# Mutating an antibody Fv against a BppU N-terminal domain-containing protein

The starting design was an antibody Fv: VH: QVQLQESGPGLVKPSETLSLTCTVSGFFKGGSSWHWVRQAPGKGLEWLGVIWFDGETLYNTPFTSRLTISVDTSKNQFSLKLSSVTAADTAVYYCARRQGNAFQHWGQGTLVTVSS VL: EIVLTQSPDFQSVTPKEKVTITCRASQSVDYFLHWYQQKPDQSPKLLIKHASESASGIPSRFSGSGSGTDFTLTINSLEAEDAATYYCQQTDDYPITFGQGTKLEIK

Its target was a BppU N-terminal domain-containing protein from Eubacteriales, possibly one domain of it: MITDSKAPQKVDVICQHSADGTIIPLRIRLVDEDGQKQVFNIKEYMDISHKGSYTTHDGVFVTDRNLVFECKIVVLDTVRKITLYYAPSTAFWTMTI

Predicted structure:
């Protein structure tokens, strides 16, 4: 299901909107080749949003308007690093691996 | 402020199970992960494993067959069990809280000696 | 696994001098590199996080720099209480690893 491509792909994210207005990503949902939902809790995240305009490690250009989180999930007993992107203008999340 | 304290027997016989508990004062919640680190006398720091808020664990490769980390959220505690110990397991054992990316909070450490 | 190699292993230093300790990672850890101070019979104490960000309450004479594979801890104007062992740590990837340590003694 997860490709080797650096291109961002849409992803379902369950997040918490905290009372102070911050957004905390909690969980992602992916659909595998068999159409089955696969759910991964975000074990660790680091908010790297609002650091000006730059290109992330995975080659994605971001601005101050984006939320960007470097995250870790566990897949088959292996920690995998992912980056989550949220664009308020489109109201959807993408991820890169 | 979060404080961590290790407790458990200071002496364990070879081939038995080393068992330690870390008690966390303060709130035990998401956004942190809970780690065990040890330091053999005169040696460096060795990471043993982690438990996350959802109870999932990951262990350092040499310990995957012997190490169990568990949590009791009702008591604000997480625990270490290391089976089949030898003299090589003699060390000061630390519990630590990872907040963000760094280990911001450490317990005081407890020496465990493996000896007949 | 990411190996962190510190240099030097040991250094005897005169008070008020500048001390530089290096940490080299076997692969990039971006800035997920942290520095700890450990005095005899004490637990490690966080000094610097994310390569260059001082932890709360840390004296300004401690600073860190670097990114990727090459990192430096600097102690400007060494004081007697800085005699300790210093460790770098990476948290970019599991397993979490530490450098072998650098012991500083005061002449």
């Amino acid at each position: 299901m997860i490709t080797d491509s650096k291109a961002p792909q849409k992803v379902d994210v369950i997040c918490q909107h905290s009372a102070d207005g911050t957004i905390i990503p909690l969980r992602i949902r992916l659909v595998d080749e068999d159409g089955q939902k696969q759910v991964f809790n975000i074990k660790e995240y680091m908010d790297i949003s609002h650091k000006g305009s730059y290109t992330t490690h995975d080659g994605v250009f971001v601005t101050d308007r984006n939320l960007v989180f470097e995250c870790k999930i566990v897949v088959l007993d292996t920690v995998r690093k992912i980056t989550l992107y949220y664009a308020p203008s489109t109201a959807f999340w993408t991820m890169t691996i | 402020q979060v404080q961590l304290q290790e407790s458990g027997p200071g002496l364990v016989k070879p081939s038995e199970t080393l068992s330690l508990t870390c008690t966390v004062s303060g709130f035990f919640k998401g956004g942190s992960s809970w780690h065990w680190v040890r330091q053999a006398p005169g040696k460096g720091l060795e990471w043993l494993g982690v438990i996350w808020f959802d109870g999932e664990t990951l262990y350092n490769t040499p310990f995957t067959s012997r190490l169990t980390i568990s949590v009791d959220t009702s008591k604000n505690q997480f625990s270490l069990k290391l089976s089949s110990v030898t003299a090589a397991d003699t060390a000061v054992y630390y519990c630590a809280r990872r907040q963000g990316n760094a280990f911001q909070h450490w317990g005081q450490g407890t020496l465990v000696t493996v000896s007949s | 696994e990411i190996v962190l190699t510190q240099s030097p292993d040991f250094q005897s230093v005169t008070p008020k001098e500048k001390v530089t300790i290096t940490c080299r990672a076997s692969q990039s850890v971006d800035y997920f590199l942290h520095w700890y101070q450990q005095k005899p019979d004490q637990s490690p104490k966080l000094l610097i996080k994310h390569a260059s960000e001082s932890a709360s309450g840390i004296p300004s004479r401690f600073s860190g720099s670097g990114s990727g594979t090459d990192f430096t801890l600097t102690i400007n104007s060494l004081e007697a209480e800085d005699a300790a062992t210093y460790y770098c740590q990476q948290t970019d990837d599991y397993p979490i690893t530490f450098g072998q340590g650098t012991k500083l003694e005061i002449k």

All structures and outcomes here came from computational predictions of the interface, not from measurements. Residues are numbered sequentially along each chain, with the binder's heavy and light chains marked HC and LC.

The Fv sat mainly against the target's strands. In CDR-H2, HC W52 lay on target K43, E44 and V74, while HC D54 and E56 formed salt bridges with target K43. Target E44 paired with HC R98 and hydrogen-bonded to HC W52 and LC Y94. LC F32 and H50 rested on target M46, and CDR-L3 reached target K72, V79 and K81.

1. The first candidate was HC S33->Y/D54->T. HC S33, in CDR-H1, had grazed target E44, and HC D54 had bonded to target N41 and K43. This variant was predicted to be a far weaker binder than the starting design. It had no reliable pose, so crowding by tyrosine and loss of the acid both remained possible causes.

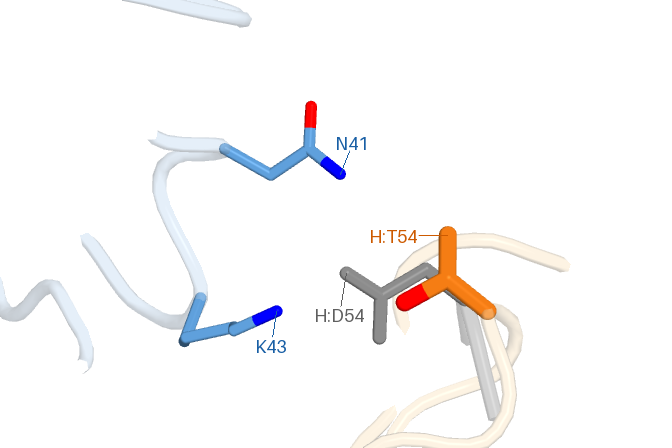
HC D54->T is overlaid on the earlier pose, with the old side chain gray, the new one orange and target N41 and K43 blue. Each close-up shows one of several predicted models, with close polar atoms joined by dashes; only those that persist from model to model count as bonds in the text.

2. Here HC D54->S/LC D30->S was examined, replacing the partner of target N41 and K43 and a CDR-L1 aspartate that brushed target H57. Predicted binding was greatly diminished. No dependable placement emerged, but HC D54 had more contacts to lose and seemed the likelier cause.

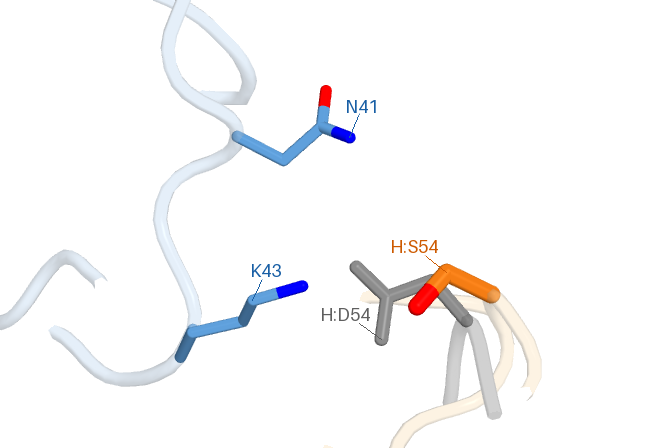
HC D54->S is shown beside target N41 and K43.

3. HC S33->D/D54->S put an acid at the light contact with target E44 and removed the one facing target N41 and K43. In the model, this made for a much worse binder. The pose was uncertain. Repulsion from target E44, the missing salt bridge or both could have been responsible.

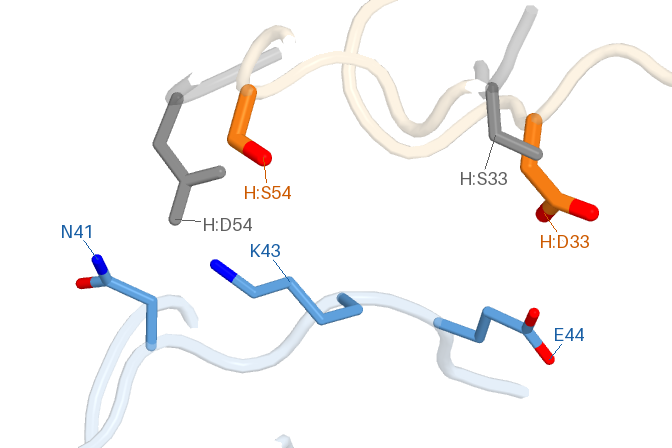
HC S33->D/D54->S is shown with target N41, K43 and E44.

4. HC D54->N/E56->W replaced both acids paired with target K43. HC E56 had also lain against target V74, close to the like-charged target D77. By the prediction, the pair likely diminished binding severely. No trustworthy pose resulted, perhaps because neither an amide nor an indole could balance the lysine's charge.

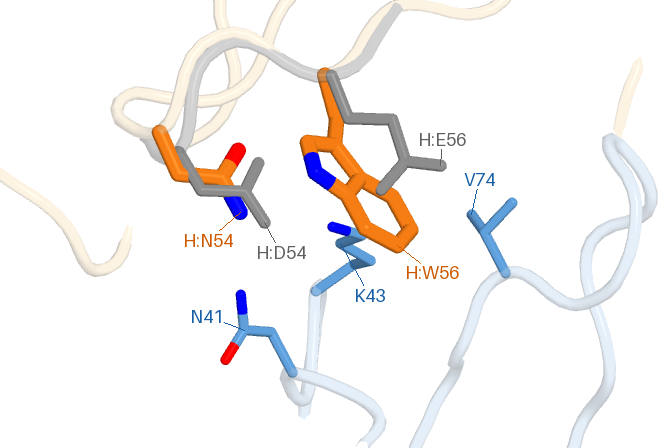
HC D54->N/E56->W is overlaid on the earlier pose near target N41, K43 and V74.

5. HC D54->R/N101->Y reversed the charge facing target K43 and enlarged a CDR-H3 residue that had skimmed target M46 and K72. The variant was computed to bind far more weakly than the starting design, still the current lead. It could not be placed with confidence. Arginine beside lysine was a plausible cause, though the mutations were not separated.

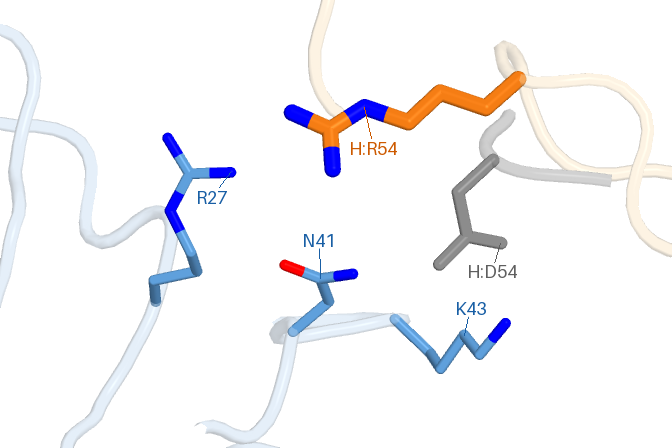
HC D54->R is shown with target R27, N41 and K43.

6. HC R98->L was examined alone. This CDR-H3 arginine had packed and paired with target E44, while lying near the positive target K72. Predicted binding was greatly enhanced, and the candidate became the current lead. Leucine only grazed target E44, but HC S33 now pressed against that glutamate and hydrogen-bonded to it, and HC W52 reached target V79. LC F32 and Y94 lost their packing on target M46 and E44, respectively. Relief of repulsion and crowding probably outweighed the lost salt bridge.

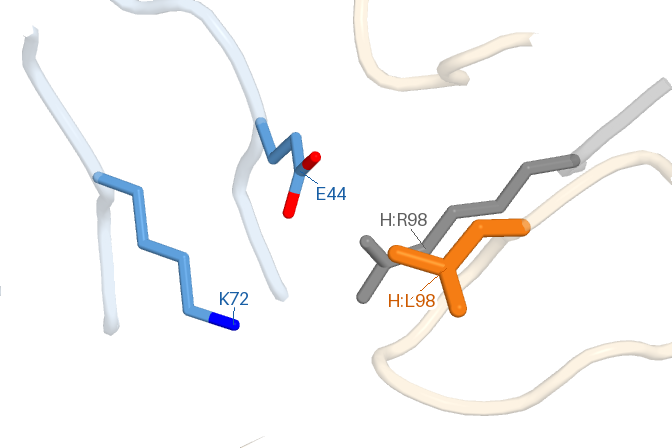
HC R98->L is shown with target E44 and K72.

7. HC D54->Y/LC T91->Q changed the aspartate engaging target N41 and K43 and a CDR-L3 residue with a backbone hydrogen bond to target K72. The pair made for a far worse predicted binder. Without a credible pose, the lost charge could not be distinguished from the added bulk.

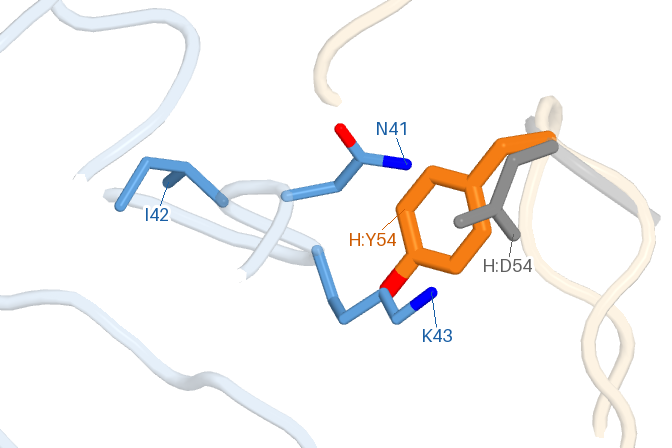
HC D54->Y is overlaid on the earlier pose beside target N41, I42 and K43.

8. HC N101->P removed an asparagine that, in the current lead, hydrogen-bonded to target K72. According to the model, it likely diminished binding. Proline rested on target M46, apparently too little packing to repay the lost bond, and its ring may have constrained the loop.

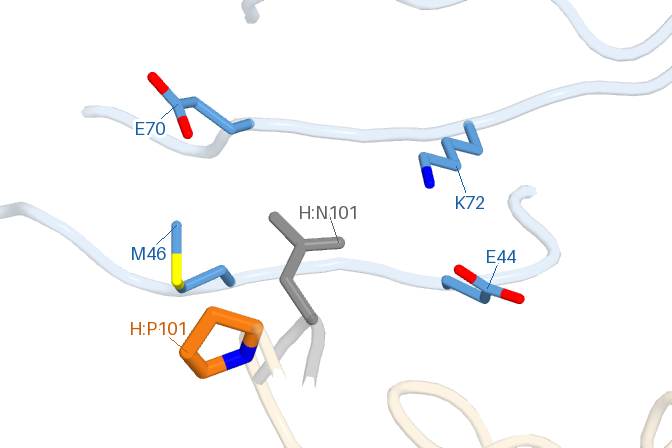
HC N101->P is shown with target E44, M46, E70 and K72.

9. HC G30->P/N101->F altered a CDR-H1 glycine with no lasting target contact and the same partner of target K72. This variant was a stronger predicted binder and became the current lead. HC P30 met target L26, while HC F101 spread across target E44, Y45, M46, E70, C71 and K72. HC G31 gained a backbone-to-backbone hydrogen bond with target Y45, and LC Y31 and F32 settled on target M46. Hydrogen bonds from LC Y31 to target E70 and LC D92 to target K81 were lost. The flat ring probably suited the methionine and the aliphatic stems of its charged neighbours, although the proline may have shared the credit.

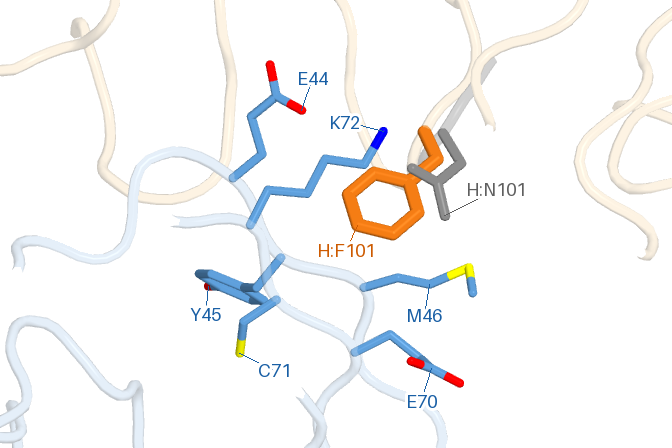
HC N101->F is shown with target E44, Y45, M46, E70, C71 and K72.

10. Next examined was HC S32->R/LC Y31->R. The serine had brushed target K43, and the tyrosine had leaned on target M46 and H57. Computed binding was essentially unaffected, and the current lead stayed. HC R32 skimmed target K43 and Y45, LC R31 held no stable contact, and the bond from HC G31 to target Y45 disappeared. The contacts did not explain why these losses cost so little.

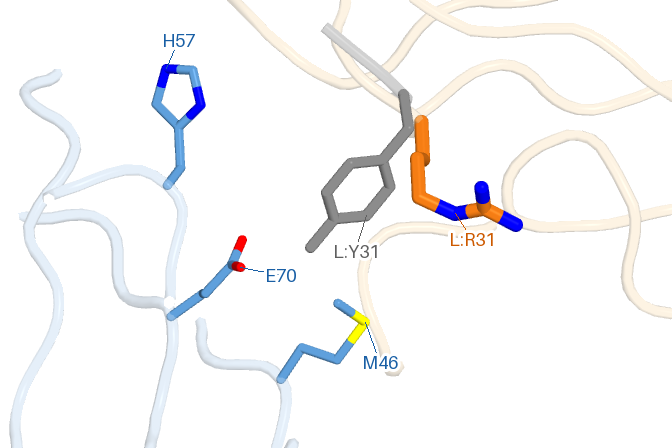
LC Y31->R is shown with target M46, H57 and E70.

11. HC S33->R/LC D92->Y replaced the serine hydrogen-bonded to target E44 and the aspartate paired with target K81. As modelled, this made for a much worse binder. Its placement was unresolved. Arginine may have been too large for the serine's space despite its complementary charge, but the tyrosine could also have contributed.

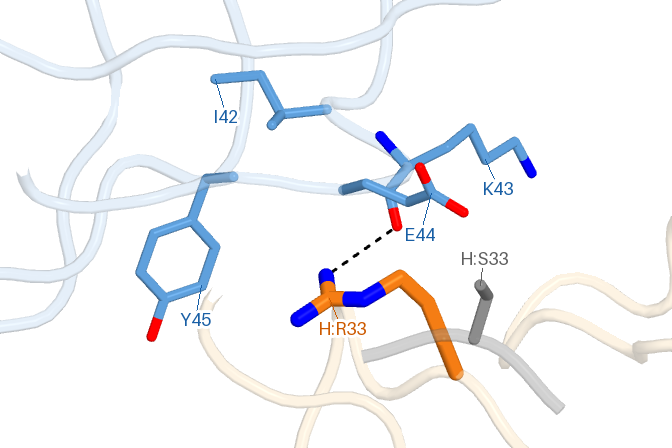
HC S33->R is shown with target I42, K43, E44 and Y45.

12. LC Y31->R alone replaced the ring lying on target M46 and H57. From the prediction, it likely had no appreciable effect on binding, and it was not kept. Arginine again found no steady partner, suggesting that the tyrosine's contacts were dispensable.

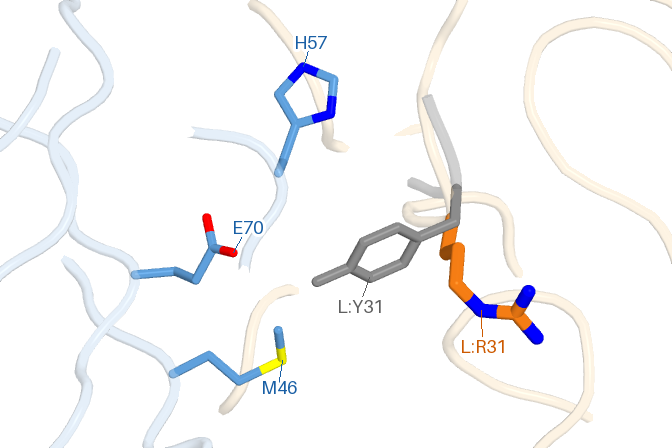
LC Y31->R is shown beside target M46, H57 and E70.

13. HC S32->Q/LC D92->R changed the serine grazing target K43 and reversed the charge paired with target K81. The variant was about equal to the current lead in predicted binding and was set aside. Glutamine still only grazed target K43, while arginine lay against target K81. LC Y31 gained a hydrogen bond to target E70 and LC F32 packed against it, possibly offsetting the lost salt bridge.

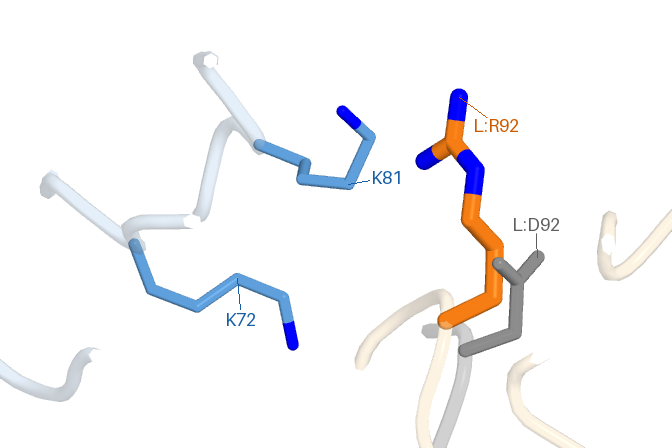
LC D92->R is shown with target K72 and K81.

14. Here HC S32->E/G100->S was examined. The serine had lightly touched target K43, and the CDR-H3 glycine had skimmed target Y45 and M46. Modelled binding was enhanced, making this the current lead. HC S100 packed against target M46, while HC E32 still scarcely reached target K43. The added packing, longer-range attraction to the lysine or both may have helped.

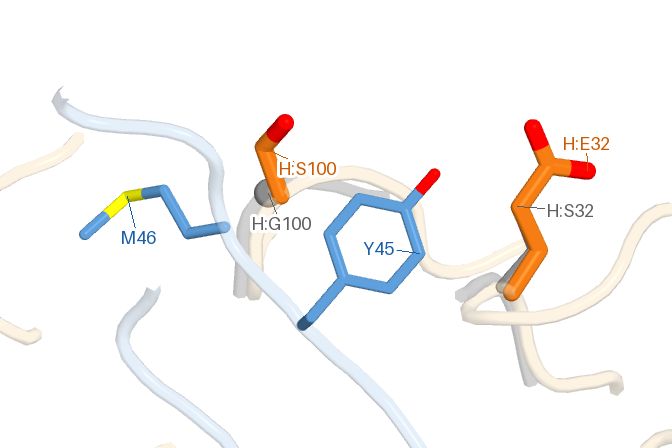
HC S32->E/G100->S is shown with target Y45 and M46.

15. HC D54->T/F101->E replaced the acid on target N41 and K43 and the ring covering the patch around target M46. This made for a far worse binder in the prediction. Threonine touched target N41 and hydrogen-bonded to target K43, without a salt bridge. Glutamate touched target M46 and paired with target K72, but sat near the negative target E44. HC E56 left target V74, and LC D92 lost its backbone bond to target K72. Lost packing and poorer charge matching probably outweighed the new pair.

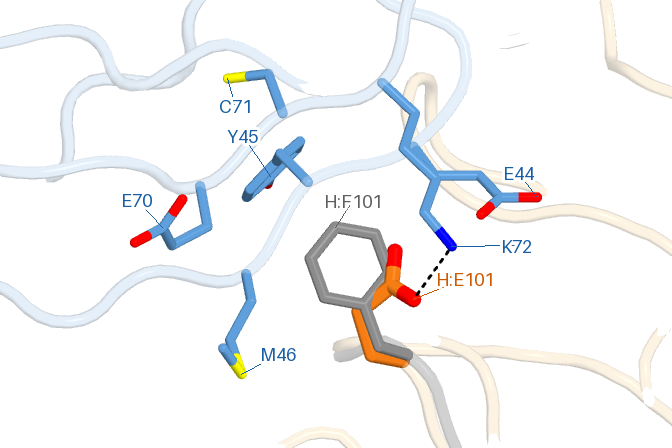
HC F101->E is shown with target E44, Y45, M46, E70, C71 and K72.

The best design was candidate 14, carrying HC G30->P/S32->E/R98->L/G100->S/N101->F and an unchanged LC. Its interface was confidently modelled, and it was predicted to bind far better than the start.

Final sequence: VH: QVQLQESGPGLVKPSETLSLTCTVSGFFKPGESWHWVRQAPGKGLEWLGVIWFDGETLYNTPFTSRLTISVDTSKNQFSLKLSSVTAADTAVYYCARLQSFAFQHWGQGTLVTVSS VL: EIVLTQSPDFQSVTPKEKVTITCRASQSVDYFLHWYQQKPDQSPKLLIKHASESASGIPSRFSGSGSGTDFTLTINSLEAEDAATYYCQQTDDYPITFGQGTKLEIK

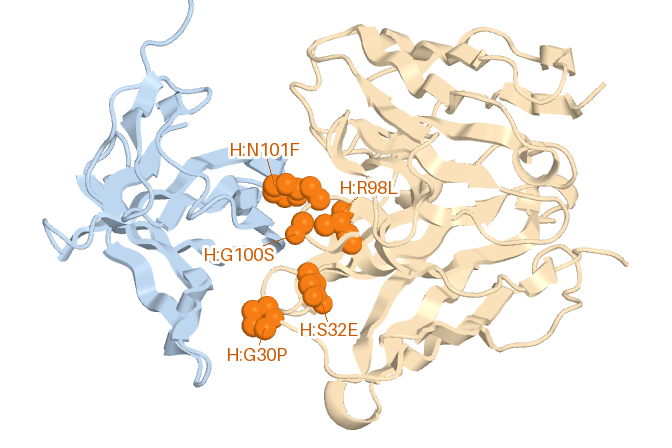
The whole final complex shows the target in pale blue and the binder in pale orange, with mutated side chains as orange spheres.

Overall, the predictions favored acids at HC 54 and 56 facing target K43, and neutral hydrogen-bond donors around target E44, namely HC S33, HC W52 and LC Y94. They preferred leucine to arginine at HC 98, the only gain traced to a single mutation. Around target M46, they favored an aromatic ring at HC 101 and a small serine at HC 100, alongside LC F32 and H50. Those two substitutions arrived with HC P30 and E32, respectively, so their separate worth was unknown. LC 31 and 92 tolerated arginine, and HC 32 accepted varied polar side chains.

The predictions argued against proline at HC 101, and probably against glutamate there. Every candidate that replaced HC D54 or enlarged HC S33 was computed to bind far worse, although each also carried another mutation, so both residues looked best left alone.